The starting design is an antibody Fv that sits against the sulfur carrier protein ThiS, with its CDR-H3 loop along a target strand, CDR-H2 against a helix, and the light chain near the target's N-terminus.

Target sequence: MHITLNGEAREFPLQTTVVELLETLGYQGKRVAVERNGEIVPKSKHGDTLLDDGDQIEIVVAVGGG

Starting design: VH: QVQLVESGGVVVQPGGSLRLSCAASGFTLSNEFTHWVRQAPGKGLEWVSLITVVLGKIHYSDSVKGRFTISRDNSKNSLYLQMNSLRTEDTALYYCAKTDPEILTFAALDAWGQGTLVTVSS VL: QSVLTQPPSASGTPGQRVTISCSGSSANSGRNFVNWYQHLPGTAPKLLIYSNDKRPSGVPDRFSGSKSGTSASLAISGLQSEDEADYYCAATDSNDNPVFGGGTKLTVL

Folding the sequences together gives this model.
């Protein structure tokens, strides 16, 4: 599956969730804001939100996060 | 000095079982995509299985589904392949490999072990 | 049977440029990144190119990759005797399973 992450094309396995995306990128336990196709993904929905092919994802790390 | 070292390859009979091991050093195995890939004699490379970062979702090739099980032991920083109901076409050099998550695709295997030979023969 | 088709062999002389092709379909190399591996028998395979055209650290810039449509190409400029090896293209299929091309044996004459 292809996504655009912060303006860059990336491939992930099918059935990848937002929480798994964050874990893969090393953001476990860090405060981040996630937008999917221009809409905020609330933290409570990170585990329930599947990435779709062609998704445009923006991740912004809070100050002091790695 | 990323290193992957496979072991456990031996000669076994058809219908038998075998467990391969892959010891990782220089990185934390659960923070990477980790794979098994095999090469039958005189043939090319064939992907076998992967386990994903942290939560450990598992994917298998159709040729091994239901017979092989990938797993990892994070305390030993090791990846395993349990192979059951072995067939002669499973004869191959089995490689352990990984993908650094900073690479743009999970399917780019940036480090490989030397392989362990499995021979399935009567 | 491989869904990524490579010529079984290629050859060149030292200093020349050689290309190796990889033909796929819209379901694999057409929509998905193509990666390339160098494999010297008896050693571990080595990632040479990832994501169509990117080089890992430590891979010389005389190795380059490109993709157009469903076809990918590995180019080796300034060919050296140590480049004699097997070369594999790879991409994911429509199920996001990695698949490899059949491989190309490069001979340096």
């Amino acid at each position: 599956m292809h996504i655009t992450l912060n303006g860059e094309a990336r491939e992930f396995p099918l059935q990848t969730t937002v929480v798994e995306l964050l874990e893969t990128l090393g953001y476990q336990g860090k405060r981040v804001a996630v937008e999917r196709n221009g809409e905020i993904v609330p933290k409570s929905k990170h585990g329930d939100t599947l990435l779709d092919d062609g998704d445009q994802i923006e991740i912004v790390v809070a100050v002091g996060g790695g | 000095q990323v290193q992957l070292v496979e072991s456990g390859g031996v000669v076994v009979q058809p219908g038998g079982s075998l467990r391969l091991s892959c010891a990782a050093s220089g990185f934390t195995l659960s923070n990477e995509f980790t794979h098994w890939v095999r090469q039958a004699p005189g043939k090319g490379l064939e992907w076998v299985s992967l386990i994903t970062v942290v939560l450990g979702k598992i994917h298998y090739s159709d040729s091994v589904k239901g017979r092989f099980t990938i797993s990892r032991d994070n305390s030993k920083n090791s990846l395993y392949l349990q192979m059951n109901s072995l067939r002669t076409e499973d004869t191959a050099l089995y490689y352990c490999a990984k993908t650094d998550p900073e690479i743009l695709t999970f399917a780019a295997l940036d480090a490989w072990g030397q392989g362990t030979l499995v021979t399935v023969s009567s | 049977q491989s869904v990524l088709t490579q010529p079984p062999s290629a050859s060149g002389t030292p200093g020349q440029r050689v290309t190796i092709s990889c033909s796929g379909s819209s379901a694999n190399s057409g929509r998905n990144f193509v990666n390339w591996y160098q494999h010297l028998p008896g050693t571990a395979p080595k990632l040479l190119i990832y994501s169509n055209d990117k080089r890992p650290s430590g891979v010389p810039d005389r190795f380059s990759g490109s993709k157009s449509g469903t076809s990918a190409s590995l180019a080796i400029s300034g060919l050296q005797s140590e480049d004699e090896a097997d070369y594999y293209c790879a991409a994911t299929d429509s199920n996001d399973n990695p698949v490899f091309g059949g491989g190309t044996k490069l001979t340096v004459l």

Residues are numbered sequentially along each chain, not by an antibody scheme. All structures and binding changes here are computed predictions, unconfirmed by measurement.

Heavy-chain Leu104 and Phe106 form backbone-to-backbone hydrogen bonds with target Glu11, while light-chain Phe33 covers the same strand. Heavy-chain Phe33, Val53, Val54 and Leu55 meet the helix. Salt bridges join heavy-chain Lys57 to target Glu20 and light-chain Arg31 to target Asp53. Each candidate is made from the incumbent, the best design so far.

Problem: Does the heavy-chain V53N/F106M candidate bind ThiS more tightly than the incumbent?

Solution: No; predicted binding is weaker. In the incumbent, heavy-chain Val53 rests on target Thr24, and heavy-chain Phe106 spans target Glu11, Phe12 and Pro13. A polar amide and a flexible methionine may fit less snugly, but the candidate cannot be placed reliably, so its contacts are unknown.

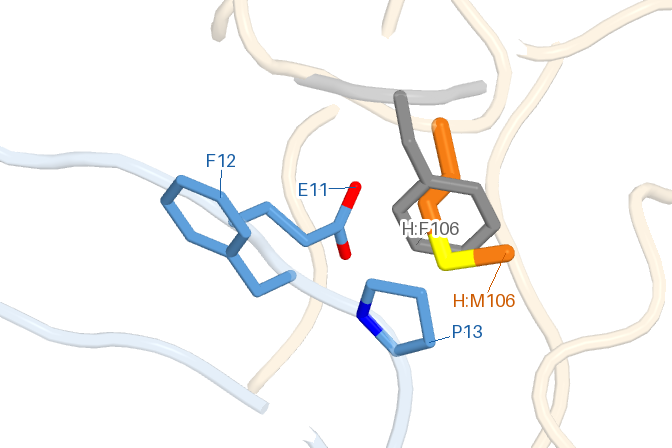
Heavy-chain F106M beside target Glu11, Phe12 and Pro13, with the old side chain gray, the new one orange and target residues blue. In every panel, a dashed line is a polar contact in that particular model; the text follows the consensus of the predictions, so the two can differ.

Problem: Can heavy-chain P101V/L104Y with light-chain S94T out-bind the incumbent?

Solution: No, it is predicted to fall short. Heavy-chain Pro101 and Leu104 both engage target Arg10, whereas light-chain Ser94 only grazes target Leu14. No dependable pose emerges, though losing proline's rigidity and adding a bulky ring could disturb CDR-H3.

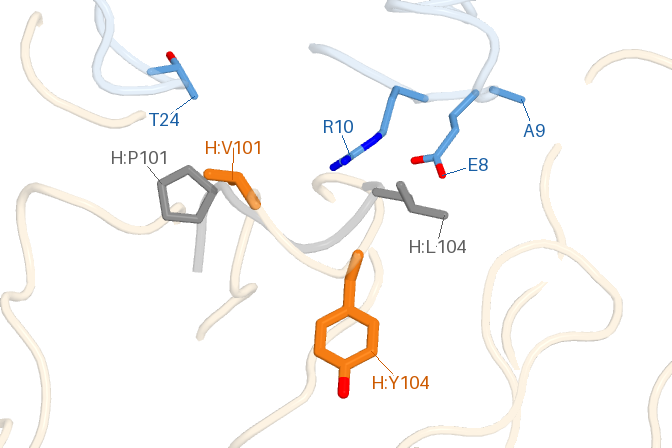
Heavy-chain P101V/L104Y with target Glu8, Ala9, Arg10 and Thr24.

Problem: Suppose heavy-chain V53I/I103L is introduced. What happens to binding?

Solution: Predicted binding stays about level, and the incumbent stands. Heavy-chain Ile53 lies against target Thr24 as valine does, suggesting room for an extra carbon. The backbone hydrogen bond from heavy-chain position 103 to target Arg10 disappears, so it may be dispensable.

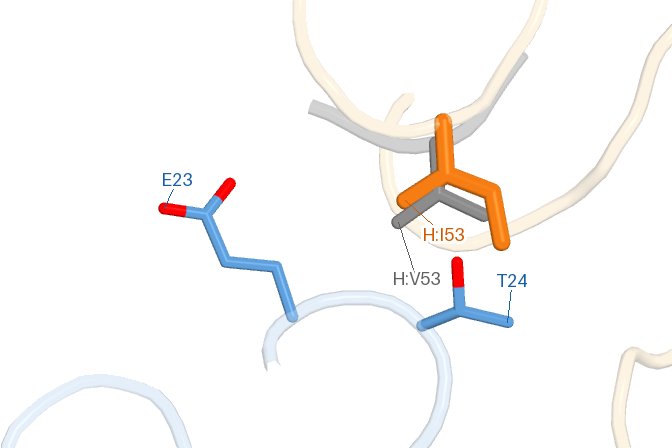
Heavy-chain V53I with target Glu23 and Thr24.

Problem: Does heavy-chain F33A/L55I with light-chain F33M bind more tightly than the incumbent?

Solution: No; modelled binding is weaker. Heavy-chain Phe33 ordinarily touches target Pro13 and Thr24, heavy-chain Leu55 leans on the helix, and light-chain Phe33 covers target Ala9 through Glu11. Removing both rings plausibly costs broad packing surfaces, although the new arrangement is uncertain.

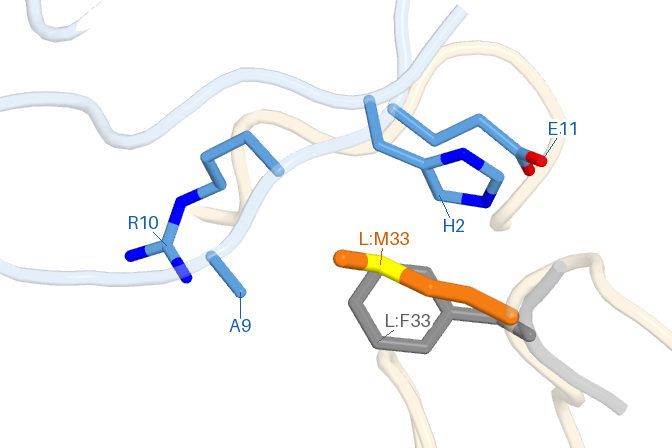
Light-chain F33M with target His2, Ala9, Arg10 and Glu11.

Problem: Can heavy-chain F106S with light-chain F33T/D96T out-bind the incumbent?

Solution: No, it falls far short in the prediction. Small polar side chains replace the rings lying along the target strand, probably leaving it poorly covered. Without a trustworthy pose, the fate of the hydrogen bonds from light-chain Asp96 to the backbone of target Met1 and Leu14 is unknown.

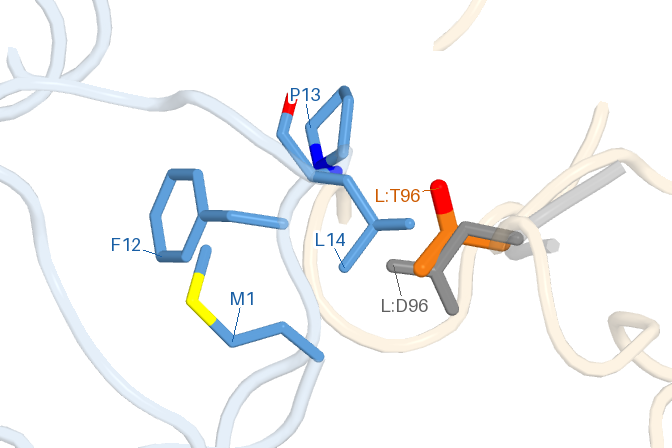
Light-chain D96T, overlaid on the incumbent's pose, with target Met1, Phe12, Pro13 and Leu14.

Problem: What happens to binding with heavy-chain T105S/F106M and light-chain F33W?

Solution: Predicted binding drops sharply. All the original residues contact target Glu11, heavy-chain Thr105 through both packing and a hydrogen bond. Serine keeps a hydroxyl and tryptophan stays aromatic, so shape may matter as much as chemical class, though the new contacts remain unresolved.

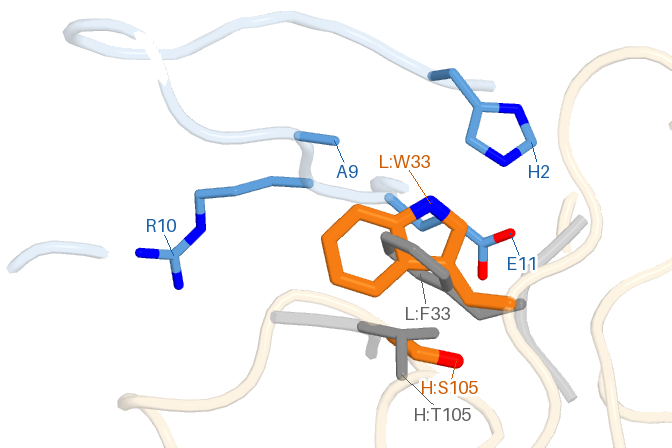
Light-chain F33W and heavy-chain T105S, overlaid on the incumbent's pose, with target His2 and Ala9 through Glu11.

Problem: Does heavy-chain V53D/P101G bind more tightly than the incumbent?

Solution: No; computed binding is weaker. Both original residues press against target Thr24. Aspartate brings negative charge toward an already acidic helix, and glycine may loosen CDR-H3. Either could be responsible, and the modelled complex is too uncertain to say more.

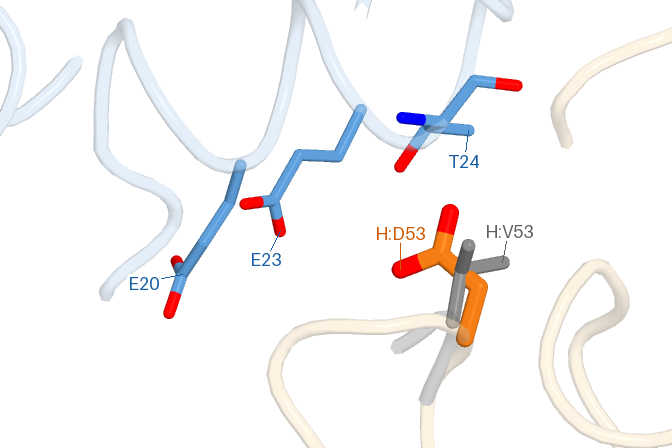
Heavy-chain V53D, overlaid on the incumbent's pose, with target Glu20, Glu23 and Thr24.

Problem: Can heavy-chain L55G/H59K with light-chain F33V out-bind the incumbent?

Solution: No, it is expected to fall short. Heavy-chain Leu55 lies against target Glu20 and Glu23, while heavy-chain His59 only brushes the target. Removing the leucine side chain and shrinking light-chain Phe33 probably thins the packing on helix and strand alike, though no reliable structure shows this.

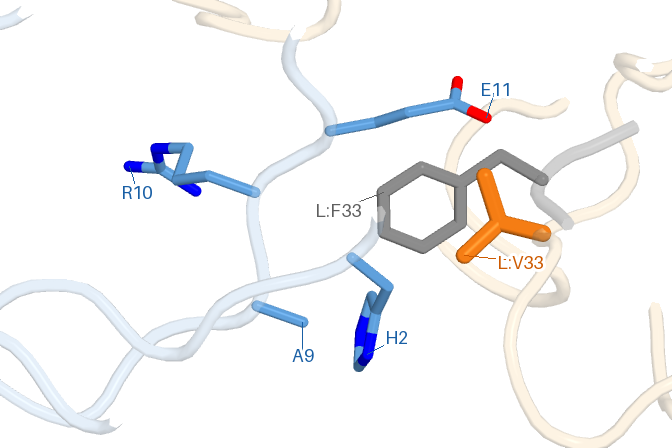
Light-chain F33V with target His2, Ala9, Arg10 and Glu11.

Problem: Suppose heavy-chain N31H and light-chain R31G are introduced. What happens to binding?

Solution: Predicted binding stays put, so neither mutation is kept. Light-chain Gly31 gives up arginine's salt bridge to target Asp53 and the backbone hydrogen bond to target His2. Heavy-chain position 31, previously without steady contact, now skims target Thr24 and Gln28, and light-chain Asp96 gains contact with target Pro13. Either these gains compensate or the salt bridge contributes little.

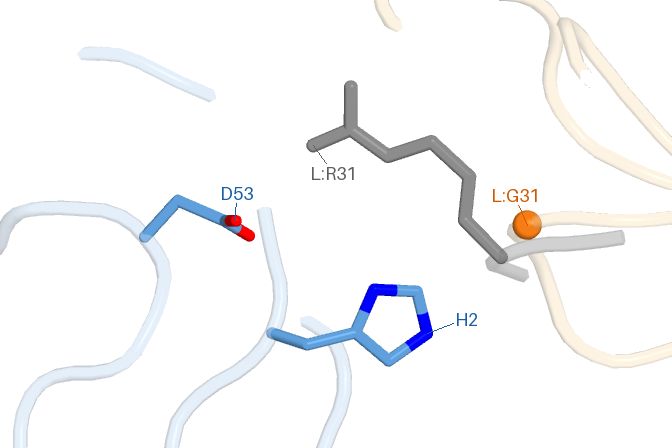
Light-chain R31G with target His2 and Asp53.

Problem: Does heavy-chain F33M/T105F with light-chain F33L bind more tightly than the incumbent?

Solution: No; predicted binding is far weaker. Phenylalanine lacks the hydroxyl that lets heavy-chain Thr105 hydrogen-bond to target Glu11, and both binder chains lose their ring at position 33. Crowding and lost packing are plausible causes, but the candidate's placement is unclear.

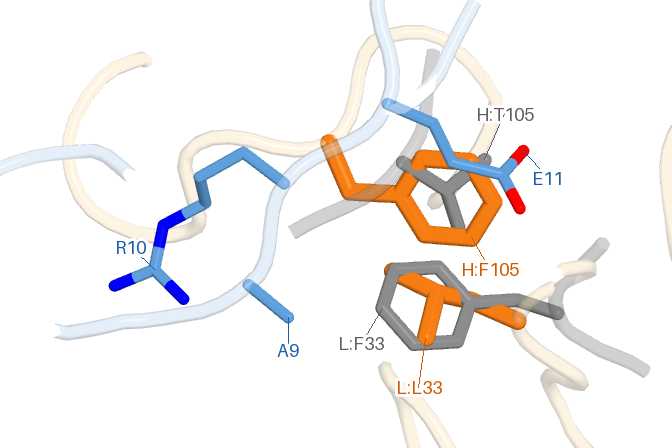
Light-chain F33L and heavy-chain T105F with target Ala9, Arg10 and Glu11.

Problem: Can heavy-chain L104Y/F106V out-bind the incumbent?

Solution: No, it is computed to fall far short. Both positions ordinarily pair their backbones with target Glu11. Tyrosine and valine could make those bonds too, yet no convincing pose appears, suggesting that the original side chains help seat the loop.

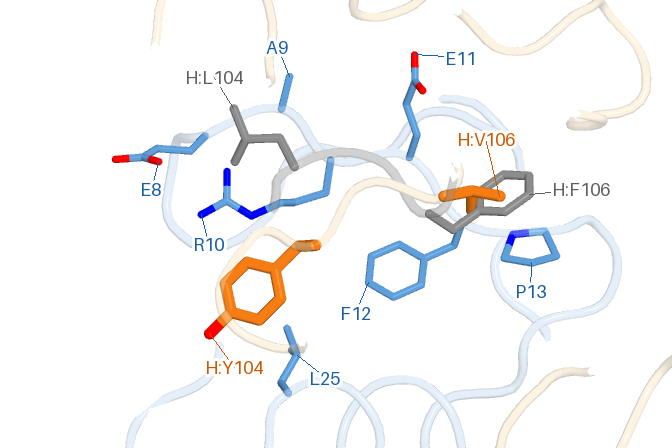
Heavy-chain L104Y/F106V with target Glu8 through Pro13 and Leu25.

Problem: What happens to binding with heavy-chain F33Y and light-chain N32F?

Solution: Predicted binding increases, and this candidate becomes the incumbent. Heavy-chain Tyr33 keeps a ring against target Pro13 and Thr24, while light-chain Phe32 touches target His2 less than asparagine does. Light-chain Arg31 and Asp96 gain packing against target His2 and Met1 respectively, and heavy-chain Ile103 loses its hydrogen bond to target Arg10. A small resettling may help, but neither mutation can be credited alone.

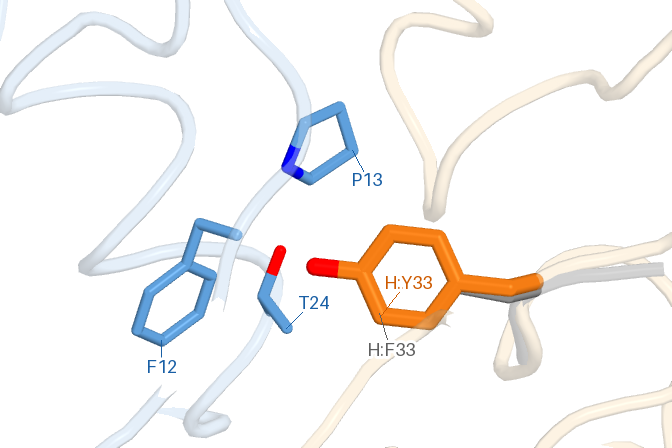
Heavy-chain F33Y with target Phe12, Pro13 and Thr24.

Problem: Does heavy-chain P101L/F106L with light-chain D96L bind more tightly than the incumbent?

Solution: No; modelled binding is much weaker. Leucine cannot reproduce proline's constraint near target Thr24, phenylalanine's flat face on the strand, or aspartate's hydrogen bond to the backbone of target Met1. Hydrophobicity alone seems insufficient, although the new contacts cannot be assigned.

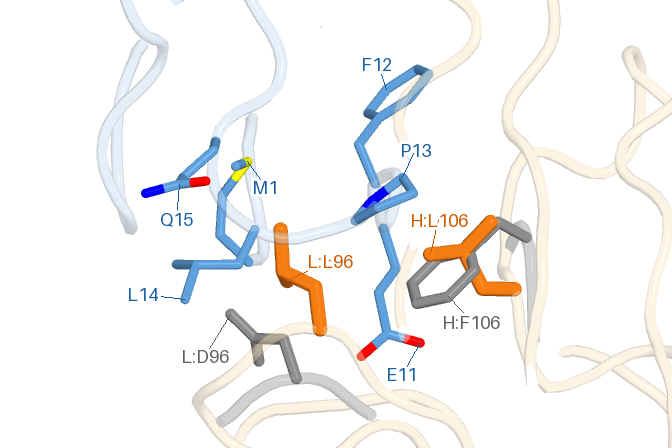
Light-chain D96L and heavy-chain F106L, overlaid on the incumbent's pose, with target Met1 and Glu11 through Gln15.

Problem: Can heavy-chain Y33M/F106Y with light-chain F33Y out-bind the incumbent?

Solution: No, predicted binding falls far short. Methionine removes the ring against target Pro13 and Thr24, while both strand-facing rings gain hydroxyls that may lack room or partners. The pose is unsettled, and these effects cannot be separated.

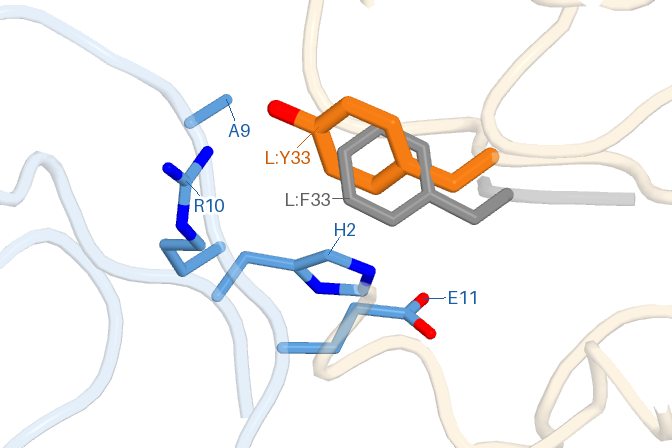
Light-chain F33Y with target His2, Ala9, Arg10 and Glu11.

Problem: Suppose light-chain F32S/D96S is introduced. What happens to binding?

Solution: Predicted binding increases greatly, and both mutations carry forward. In the incumbent, light-chain Asp96 sits near the similarly charged target Glu11. Serine removes that charge while keeping the hydrogen bond to the backbone of target Met1 and the contact with target Leu14. Light-chain position 32 trades a faint touch on target His2 for one on Glu11. Relieved repulsion may outweigh the lost hydrogen bond from heavy-chain Pro101 and lost packing by heavy-chain Thr105, though neither serine is tested alone. Light-chain D96T and D96L also remove the charge, but their accompanying mutations could mask any benefit.

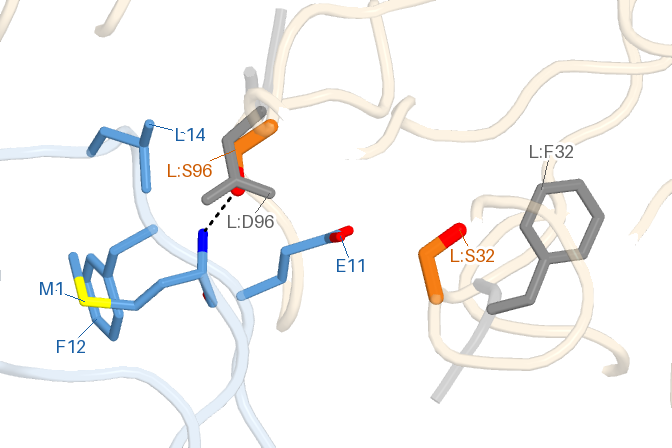
Light-chain F32S/D96S with target Met1, Glu11, Phe12 and Leu14.

Problem: Does heavy-chain V53P/L55F/K57R bind more tightly than the incumbent?

Solution: Yes, it is predicted to bind more tightly, and it takes over. Heavy-chain Pro53 still meets target Thr24, and heavy-chain Phe55 keeps contact with target Glu20 but not Glu23. Like lysine, heavy-chain Arg57 forms a salt bridge with target Glu20 and hydrogen-bonds to the backbone of target Gln15, though it no longer lies against that glutamate. Heavy-chain Pro101 regains its backbone hydrogen bond to target Arg10. These contacts do not clearly explain the gain; a stiffer CDR-H2 is one possibility.

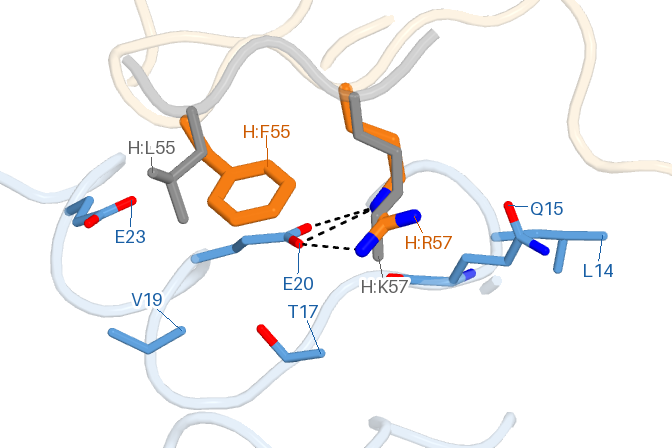
Heavy-chain L55F/K57R with target Gln15, Thr17, Glu20 and Glu23.

This last candidate is the overall best, with a confidently modelled interface and far better predicted binding than the start. It carries heavy-chain F33Y/V53P/L55F/K57R and light-chain N32S/D96S.

Final design: VH: QVQLVESGGVVVQPGGSLRLSCAASGFTLSNEYTHWVRQAPGKGLEWVSLITPVFGRIHYSDSVKGRFTISRDNSKNSLYLQMNSLRTEDTALYYCAKTDPEILTFAALDAWGQGTLVTVSS VL: QSVLTQPPSASGTPGQRVTISCSGSSANSGRSFVNWYQHLPGTAPKLLIYSNDKRPSGVPDRFSGSKSGTSASLAISGLQSEDEADYYCAATDSNSNPVFGGGTKLTVL

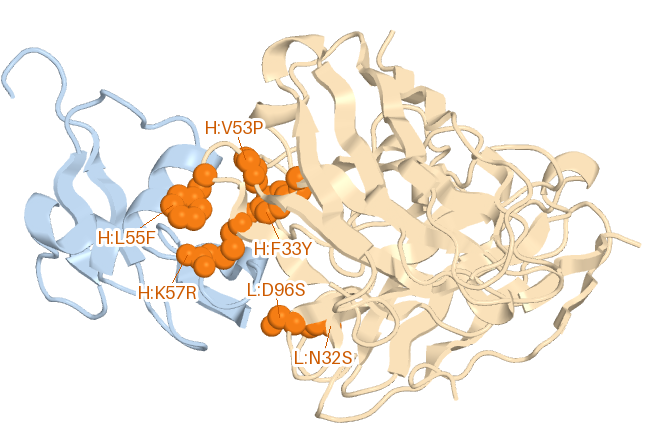
The whole final complex, with ThiS pale blue, the binder pale orange and side chains that differ from the start as orange spheres.

The predictions favor a binder that closely fits the target strand around Glu11. Heavy-chain Leu104 and Phe106 supply backbone pairing and hydrophobic cover, heavy-chain Pro101 likely steadies the loop, and light-chain Phe33 adds a flat ring. Small hydroxyl-bearing residues suit the polar sites: heavy-chain Thr105 and light-chain Thr92 bond to target Glu11, and light-chain Ser96 to the backbone of target Met1. Toward the helix, the favored heavy chain offers rings at 33 and 55, a compact nonpolar residue at 53, and a positive charge at 57 for target Glu20.

The predictions argue against placing acidic side chains near target Glu11 or the acidic helix, and against replacing heavy-chain Phe106, heavy-chain Pro101 or light-chain Phe33. Because every candidate combines mutations, these preferences are inferences from recurring patterns.